Minibinder variants against Polyangium CheW

A proline near the C-terminus of the target, the chemotaxis protein CheW from Polyangium, lay between a strand and a helix of a 94-residue minibinder. All structures and changes in binding described here were computed, and none was measured at the bench.

Target sequence: MKARQESDAAREEILKRRAERLAGTASDDGPRRIAARVALVGAGAQRLGIPVEVLREIVTIPEITVLPGLPRWLLGITHIRGEIVGVLDLASILGAGGERASAMAVVEGAGGQLGLAVESVLGFRDIHEDELSAQMKADSHRPIQAMTKDLVAIIDVERLPVAQGEGESPDGATRATTD

Starting binder: HKYKKVKVDEDFKNLKLGEIKILAYEAKDGILSIIFRDKNGKIYFLEIYDDSVYNAVQMIWPFLKPEKTRLVFLFLIIYGVFKYLTKFKLSEIE

This is the structural model for those sequences.
């Protein structure tokens, strides 16, 4: 058991060194490091990356129950496998405008699950550190943790409006109608 | 008051807006509690202890400004709970 674990570690190091050497011959500056792995989606004119670490699944946009008086970025609620999930319109949150959503990414934030309505699903992408824009710094008011040089915005689900909301809890009573 | 445990029947699984009147509600300590009256005048006490429902309610509630919108939202929660049989307790208040 101990000897096998040491042999596996030695082999892993050899494979790592080979990968680093091959990456060096394929690039000028040595091995490229992965900054993020994302689901690539479209929302209006904007391309977005949803970190796979928080992504539970992507589904065809479900039927959404709309409530009157919601902010434009809060589409409503839906039910997924016995759970109630609020559905956010990423294009509206980012001010991107756009067309009807075709899919929903279910993400897990600190406060629970959220549905992120998106116009298209483009695939998955490894984003390397050398692809990040050096000029992009996180604005504390935007739900974007980083931007690539080709303008993919990497989403920070903890900065979405419902994740940062402070507010009252349900507590109330209705009056009986008069006879 | 006496409380009698109630099973969700087909009427509750096919509940329509306007067939109940929500009388009181509170979200506290991981439990969403709702008192409502059905169309026959019977009064029920619904306690929902499903974490996903509680968390979704807590996230969305601050954005529901008009009271009518909040009551519609609570109806939708009750409907979803009865339809999907999540973690809850339902009692009739006599």
């Amino acid at each position: 058991m101990k000897a096998r674990q040491e042999s596996d570690a030695a082999r892993e190091e050899i494979l790592k060194r080979r990968a680093e050497r091959l990456a060096g011959t394929a690039s000028d500056d040595g091995p490229r490091r992965i900054a993020a792995r994302v689901a690539l989606v479209g929302a209006g004119a904007q391309r977005l990356g949803i970190p796979v670490e928080v992504l539970r699944e992507i589904v065809t946009i479900p039927e959404i129950t709309v409530l009157p008086g919601l902010p434009r970025w809060l589409l409503g609620i839906t039910h997924i496998r016995g759970e109630i999930v609020g559905v956010l319109d990423l294009a509206s949150i980012l001010g991107a405008g756009g067309e009807r959503a075709s899919a929903m990414a279910v993400v897990e934030g600190a406060g629970g699950q959220l549905g992120l309505a998106v116009e298209s699903v483009l695939g998955f992408r490894d984003i390397h550190e050398d692809e990040l824009s050096a000029q992009m710094k996180a604005d504390s008011h935007r739900p974007i943790q980083a931007m690539t040089k080709d303008l993919v915005a990497i989403i920070d689900v903890e900065r979405l409006p419902v994740a940062q909301g402070e507010g009252e809890s349900p507590d109330g009573a209705t009056r009986a109608t008069t006879d | 008051h006496k409380y009698k445990k109630v099973k969700v029947d087909e009427d509750f699984k096919n509940l329509k807006l306007g067939e109940i009147k929500i009388l009181a509600y509170e979200a506290k300590d991981g439990i969403l509690s709702i008192i409502f009256r059905d169309k026959n005048g019977k009064i029920y006490f619904l306690e929902i202890y499903d974490d996903s429902v509680y968390n979704a309610v807590q996230m969305i509630w601050p954005f529901l400004k008009p009271e009518k919108t909040r009551l519609v939202f609570l109806f939708l929660i009750i409907y979803g709970v009865f339809k999907y049989l999540t973690k809850f307790k339902l009692s009739e208040i006599e």

The binder's second strand paired with the target's backbone from that proline, P170, to T174. Its first and second helices covered a largely nonpolar surface that included target L67, W73, I77 and I84. Each mutant was made from the current lead, meaning the best design so far.

The double mutant L23V and F63L was a far poorer predicted binder than the start. In the second strand, L23 had made a backbone hydrogen bond with target T174, while F63 in the first helix had rested against target P71, W73 and V162. The mutant could not be placed reliably, and the two effects could not be separated.

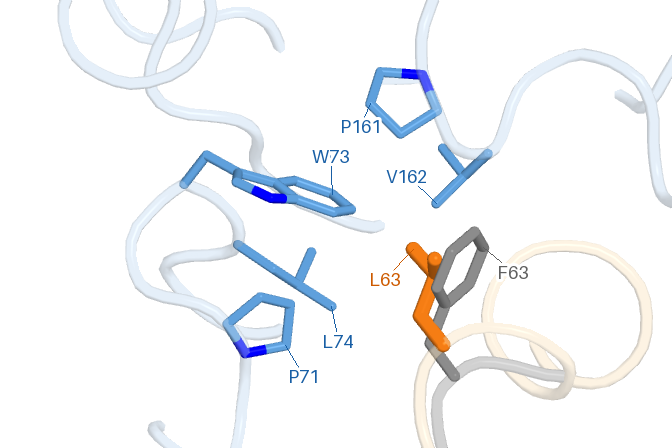
F63L near target P71, W73 and V162, with the old side chain gray, the new one orange and target residues blue. Throughout, dashed lines are the polar contacts of just the one model drawn; the text follows the consensus of the predictions, so the two can differ.

Y25M with A27G scored below the start. Both second-strand residues had touched target P170 and made backbone hydrogen bonds, Y25 with target G172 and A27 with P170. No dependable pose emerged. Losing the aromatic ring, adding a flexible glycine, or both may have loosened the strand pairing.

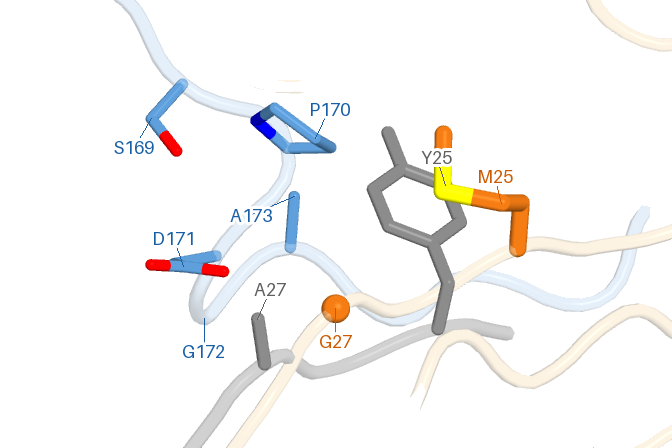
Y25M and A27G beside target P170, D171 and G172.

K21E left predicted binding about the same and was not kept. The lysine, in the second strand, had hydrogen-bonded to the backbone of target R175, whereas the glutamate found no lasting partner. That bond apparently contributed little.

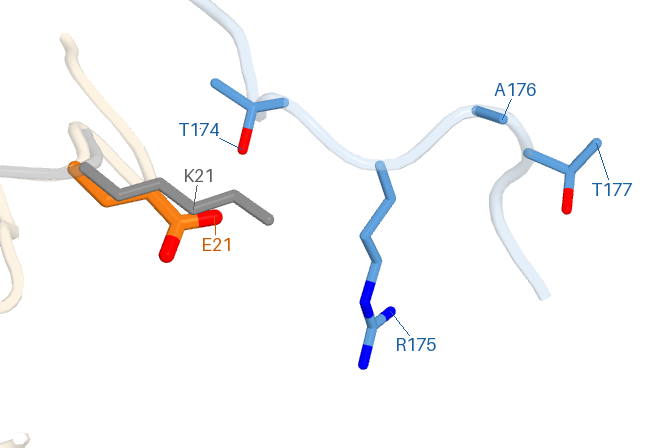
K21E with target T174, R175 and A176.

The predicted effect of Y84H was neutral, so the start remained the current lead. Either ring lay against target H79 from the second helix, although binder K21 and I77 lost their contacts in the mutant. The smaller ring seemed an adequate substitute.

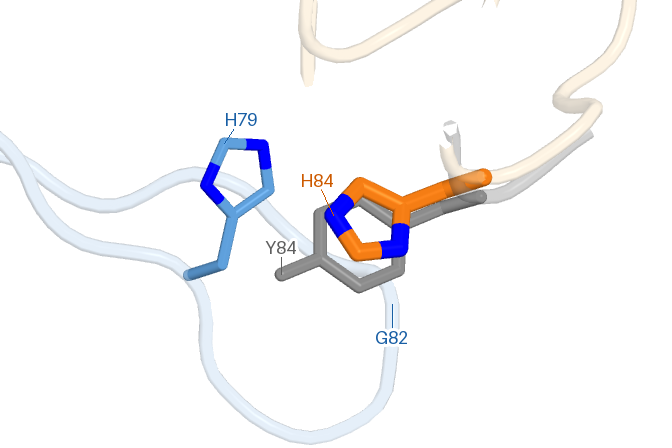
Y84H next to target H79 and G82.

F63M was expected to hurt binding, and its placement on the target was uncertain. Methionine is nonpolar but flexible, and it lacks the flat face that phenylalanine had offered to target P71 and W73. A preference for an aromatic ring here would also fit the earlier mutant containing F63L.

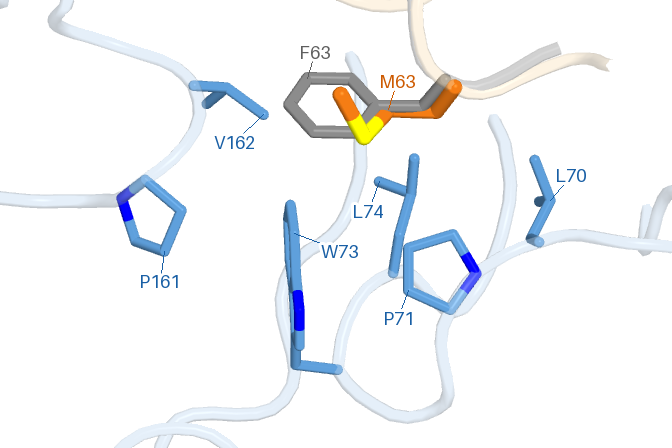
F63M among target P71, W73, L74 and V162.

With F73I, the modelled interface deteriorated. F73 had reached from the second helix to target L67 and I77. The mutant gave no trustworthy pose, but the shorter isoleucine may have been unable to span those two side chains.

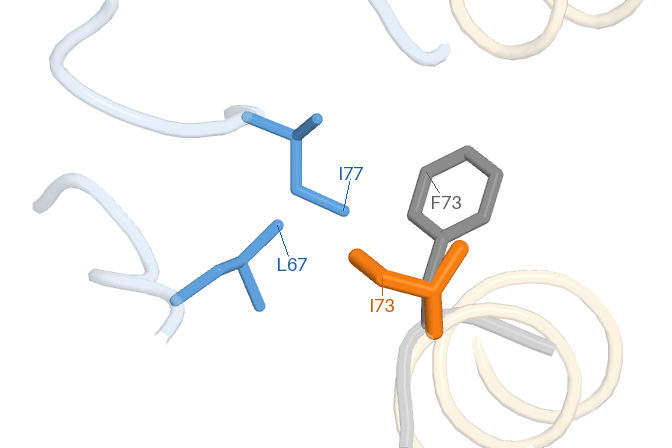
F73I facing target L67 and I77.

F73V also scored below the start and could not be positioned with confidence. Like isoleucine, valine is smaller than phenylalanine and branches close to the backbone, which suits a helix less well. Together, the two replacements suggested that nonpolar character alone was insufficient here.

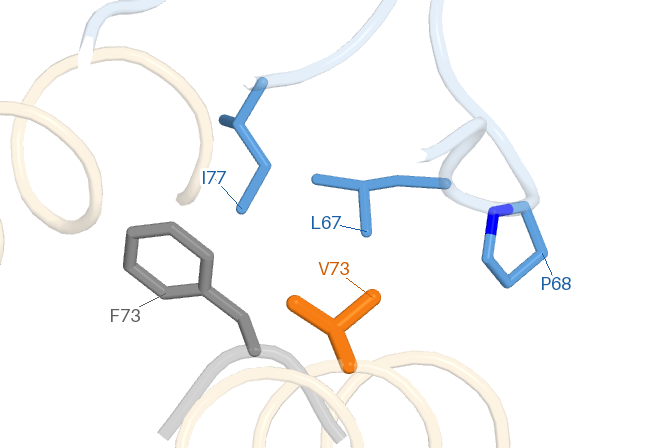
F73V with target L67, P68 and I77.

T69D was a better predicted binder and became the current lead. The threonine, early in the second helix, had hydrogen-bonded to the backbone of target P68, whereas the aspartate simply lay against that proline. Binder I60 and F63 gained contacts with target L67 and L74 respectively, while binder M59 and F63 lost others. Aspartate often stabilizes the beginning of a helix, a possible explanation where the contacts offered no clear one.

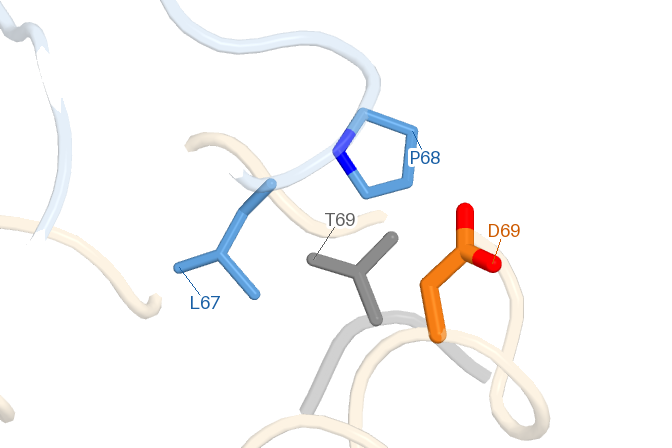
T69D beside target L67 and P68.

M59F scored level with the current lead and was set aside. In the first helix, methionine had touched target L74, L88 and V162, while phenylalanine met target G111 and L114 in a shifted pose. New contacts, including binder I60 with target W73, may have been offset by the loss of binder L23's hydrogen bonds to target T174.

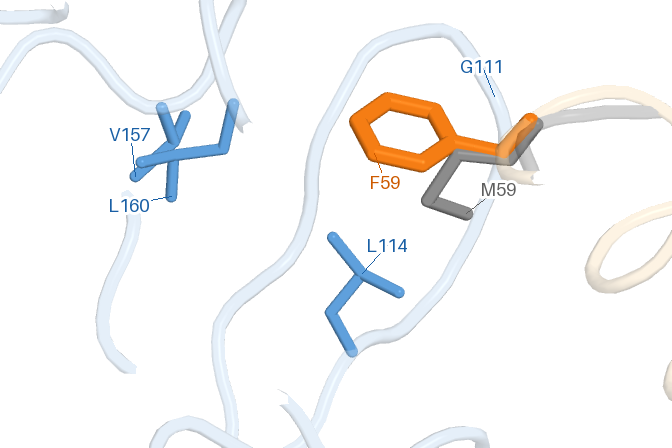
M59F near target G111 and L114, with the old binder laid onto the new pose.

The predicted effect of W61F was negative. The first-helix tryptophan had stretched along target E168, S169 and P170, but phenylalanine reached only the proline. The strand pairing also slipped, with binder L23 bonding to target A176 in place of T174. The larger ring probably helped hold this stretch of the target in position.

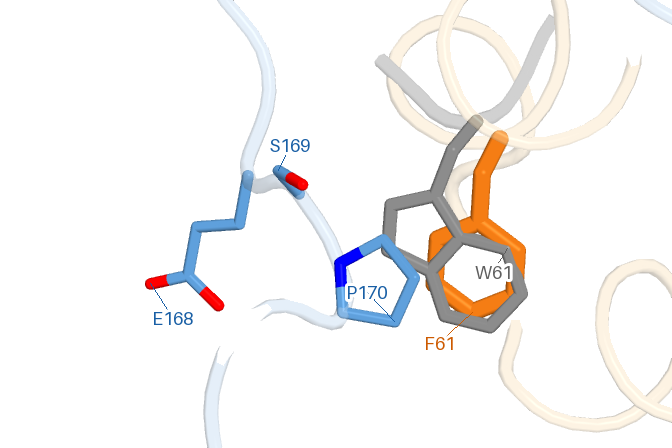
W61F against target E168, S169 and P170.

G80L improved the modelled interface greatly and was carried forward. Glycine in the second helix had only grazed target I84, whereas leucine packed against it. Binder S52 also gained contact with I84, and binder F63 regained target V162. Leucine likely filled a gap over a nonpolar patch, and it may have steadied the helix too.

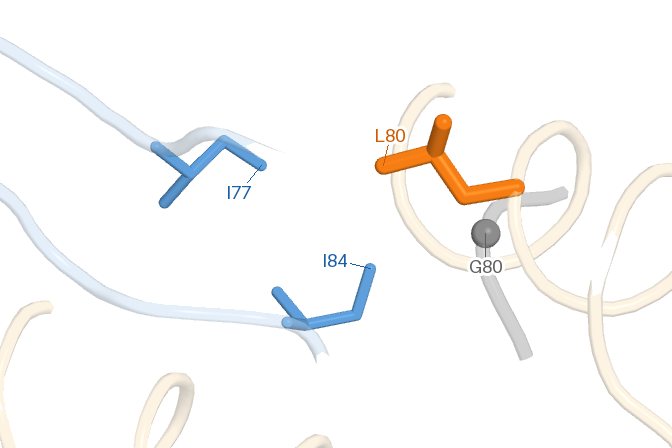
G80L facing target I77 and I84.

E26K and Y79R together were expected to help, and both entered the current lead. In the second strand, E26 had placed a negative charge near the equally negative target D171, and lysine now lay against that aspartate. Neither tyrosine nor arginine at position 79, in the second helix, made a persistent target contact. Relief of charge repulsion was a plausible reason, but neither replacement was tested alone.

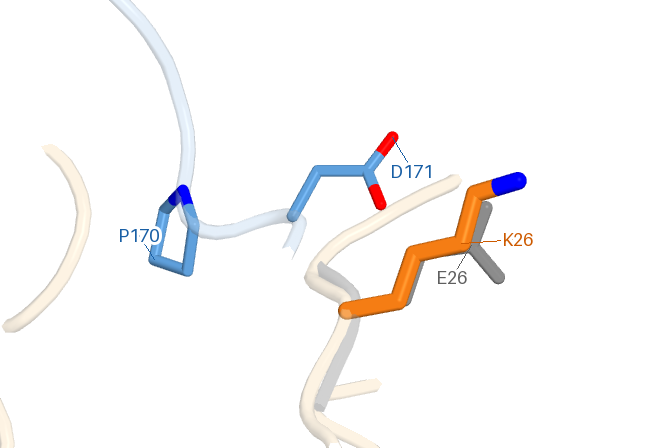
E26K beside target P170 and D171.

A56L made no appreciable difference to predicted binding and was not retained. Alanine in the first helix had touched target I84, and leucine extended to target I77 and V85 as well, while binder I60 lost contact with target L74. There seemed to be room for more bulk but little to gain from it.

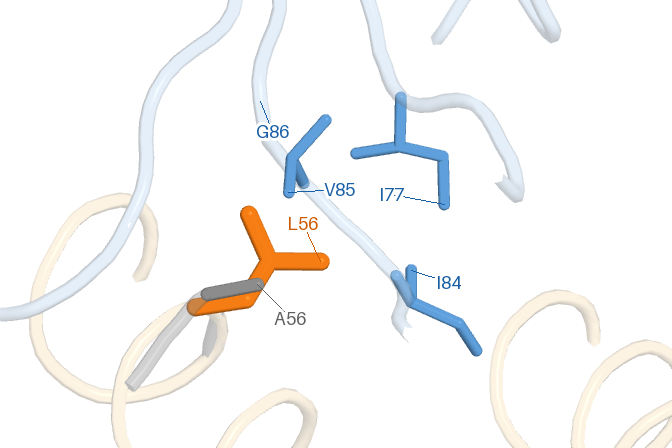
A56L among target I77, I84 and V85.

Combining W61F with L85N gave a poorer predicted binder than the current lead. Position 61 again kept only target P170, and the salt bridge from binder R70 to target E168 disappeared. L85, in a binder loop, had covered target G82 and I84, but the polar asparagine held no stable contact. Since W61F had already scored poorly alone, any added cost of L85N remained unclear.

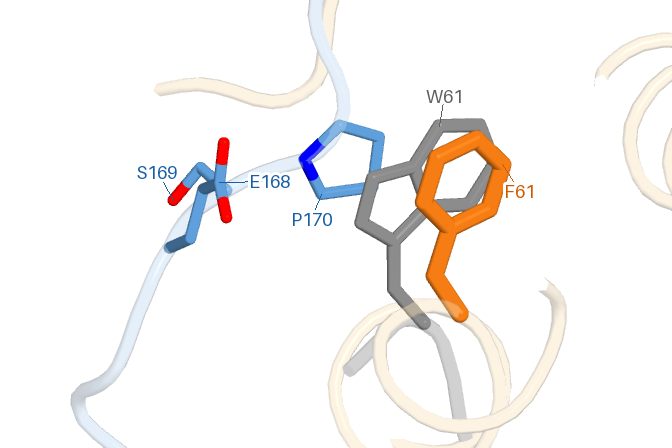
W61F alongside target E168, S169 and P170.

L76H scored above the current lead and was kept. Leucine in the second helix had been touching only target T65, while histidine reached both T65 and L67. Binder R79, introduced earlier, now hydrogen-bonded to T65, although binder M59 and I60 lost some packing. A polar ring may have suited this partly polar edge of the site better than leucine did.

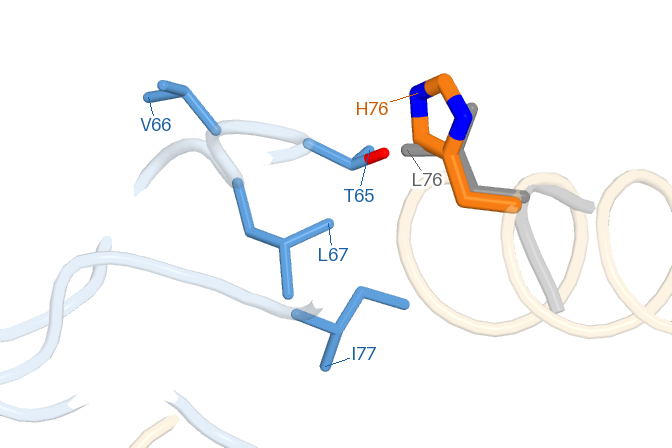
L76H near target T65, V66 and L67.

The best design overall carried E26K, T69D, L76H, Y79R and G80L. It was a far better predicted binder than the start, and its interface was modelled with confidence.

Final binder: HKYKKVKVDEDFKNLKLGEIKILAYKAKDGILSIIFRDKNGKIYFLEIYDDSVYNAVQMIWPFLKPEKDRLVFLFHIIRLVFKYLTKFKLSEIE

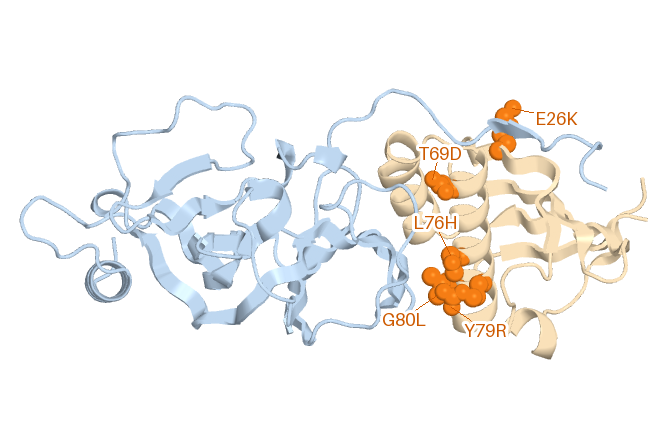
The whole final complex, with the target pale blue, the binder pale orange and side chains that differ from the start as orange spheres.

The predictions favored a binder that paired a strand with target P170 to T174 and set large aromatic side chains against the neighboring surface. These were binder W61 along target E168 to P170, binder F63 against target P71 and W73, and binder F73 across target L67 and I77. The largest predicted gain came from leucine at binder position 80, over target I84. Aspartate at 69 and histidine at 76 were favored beside the target's T65 to P68 stretch. Lysine at 26, next to target D171, and arginine at 79, near target T65, were favored as a pair.

Binder positions 21, 56, 59 and 84 tolerated the replacements tried without predicted benefit. The predictions argued against shrinking the aromatics at 61, 63 and 73 or leaving glycine at 80. More tentatively, because the evidence came from double mutants, they favored keeping Y25 and A27 in the pairing strand and avoiding a negative charge opposite target D171.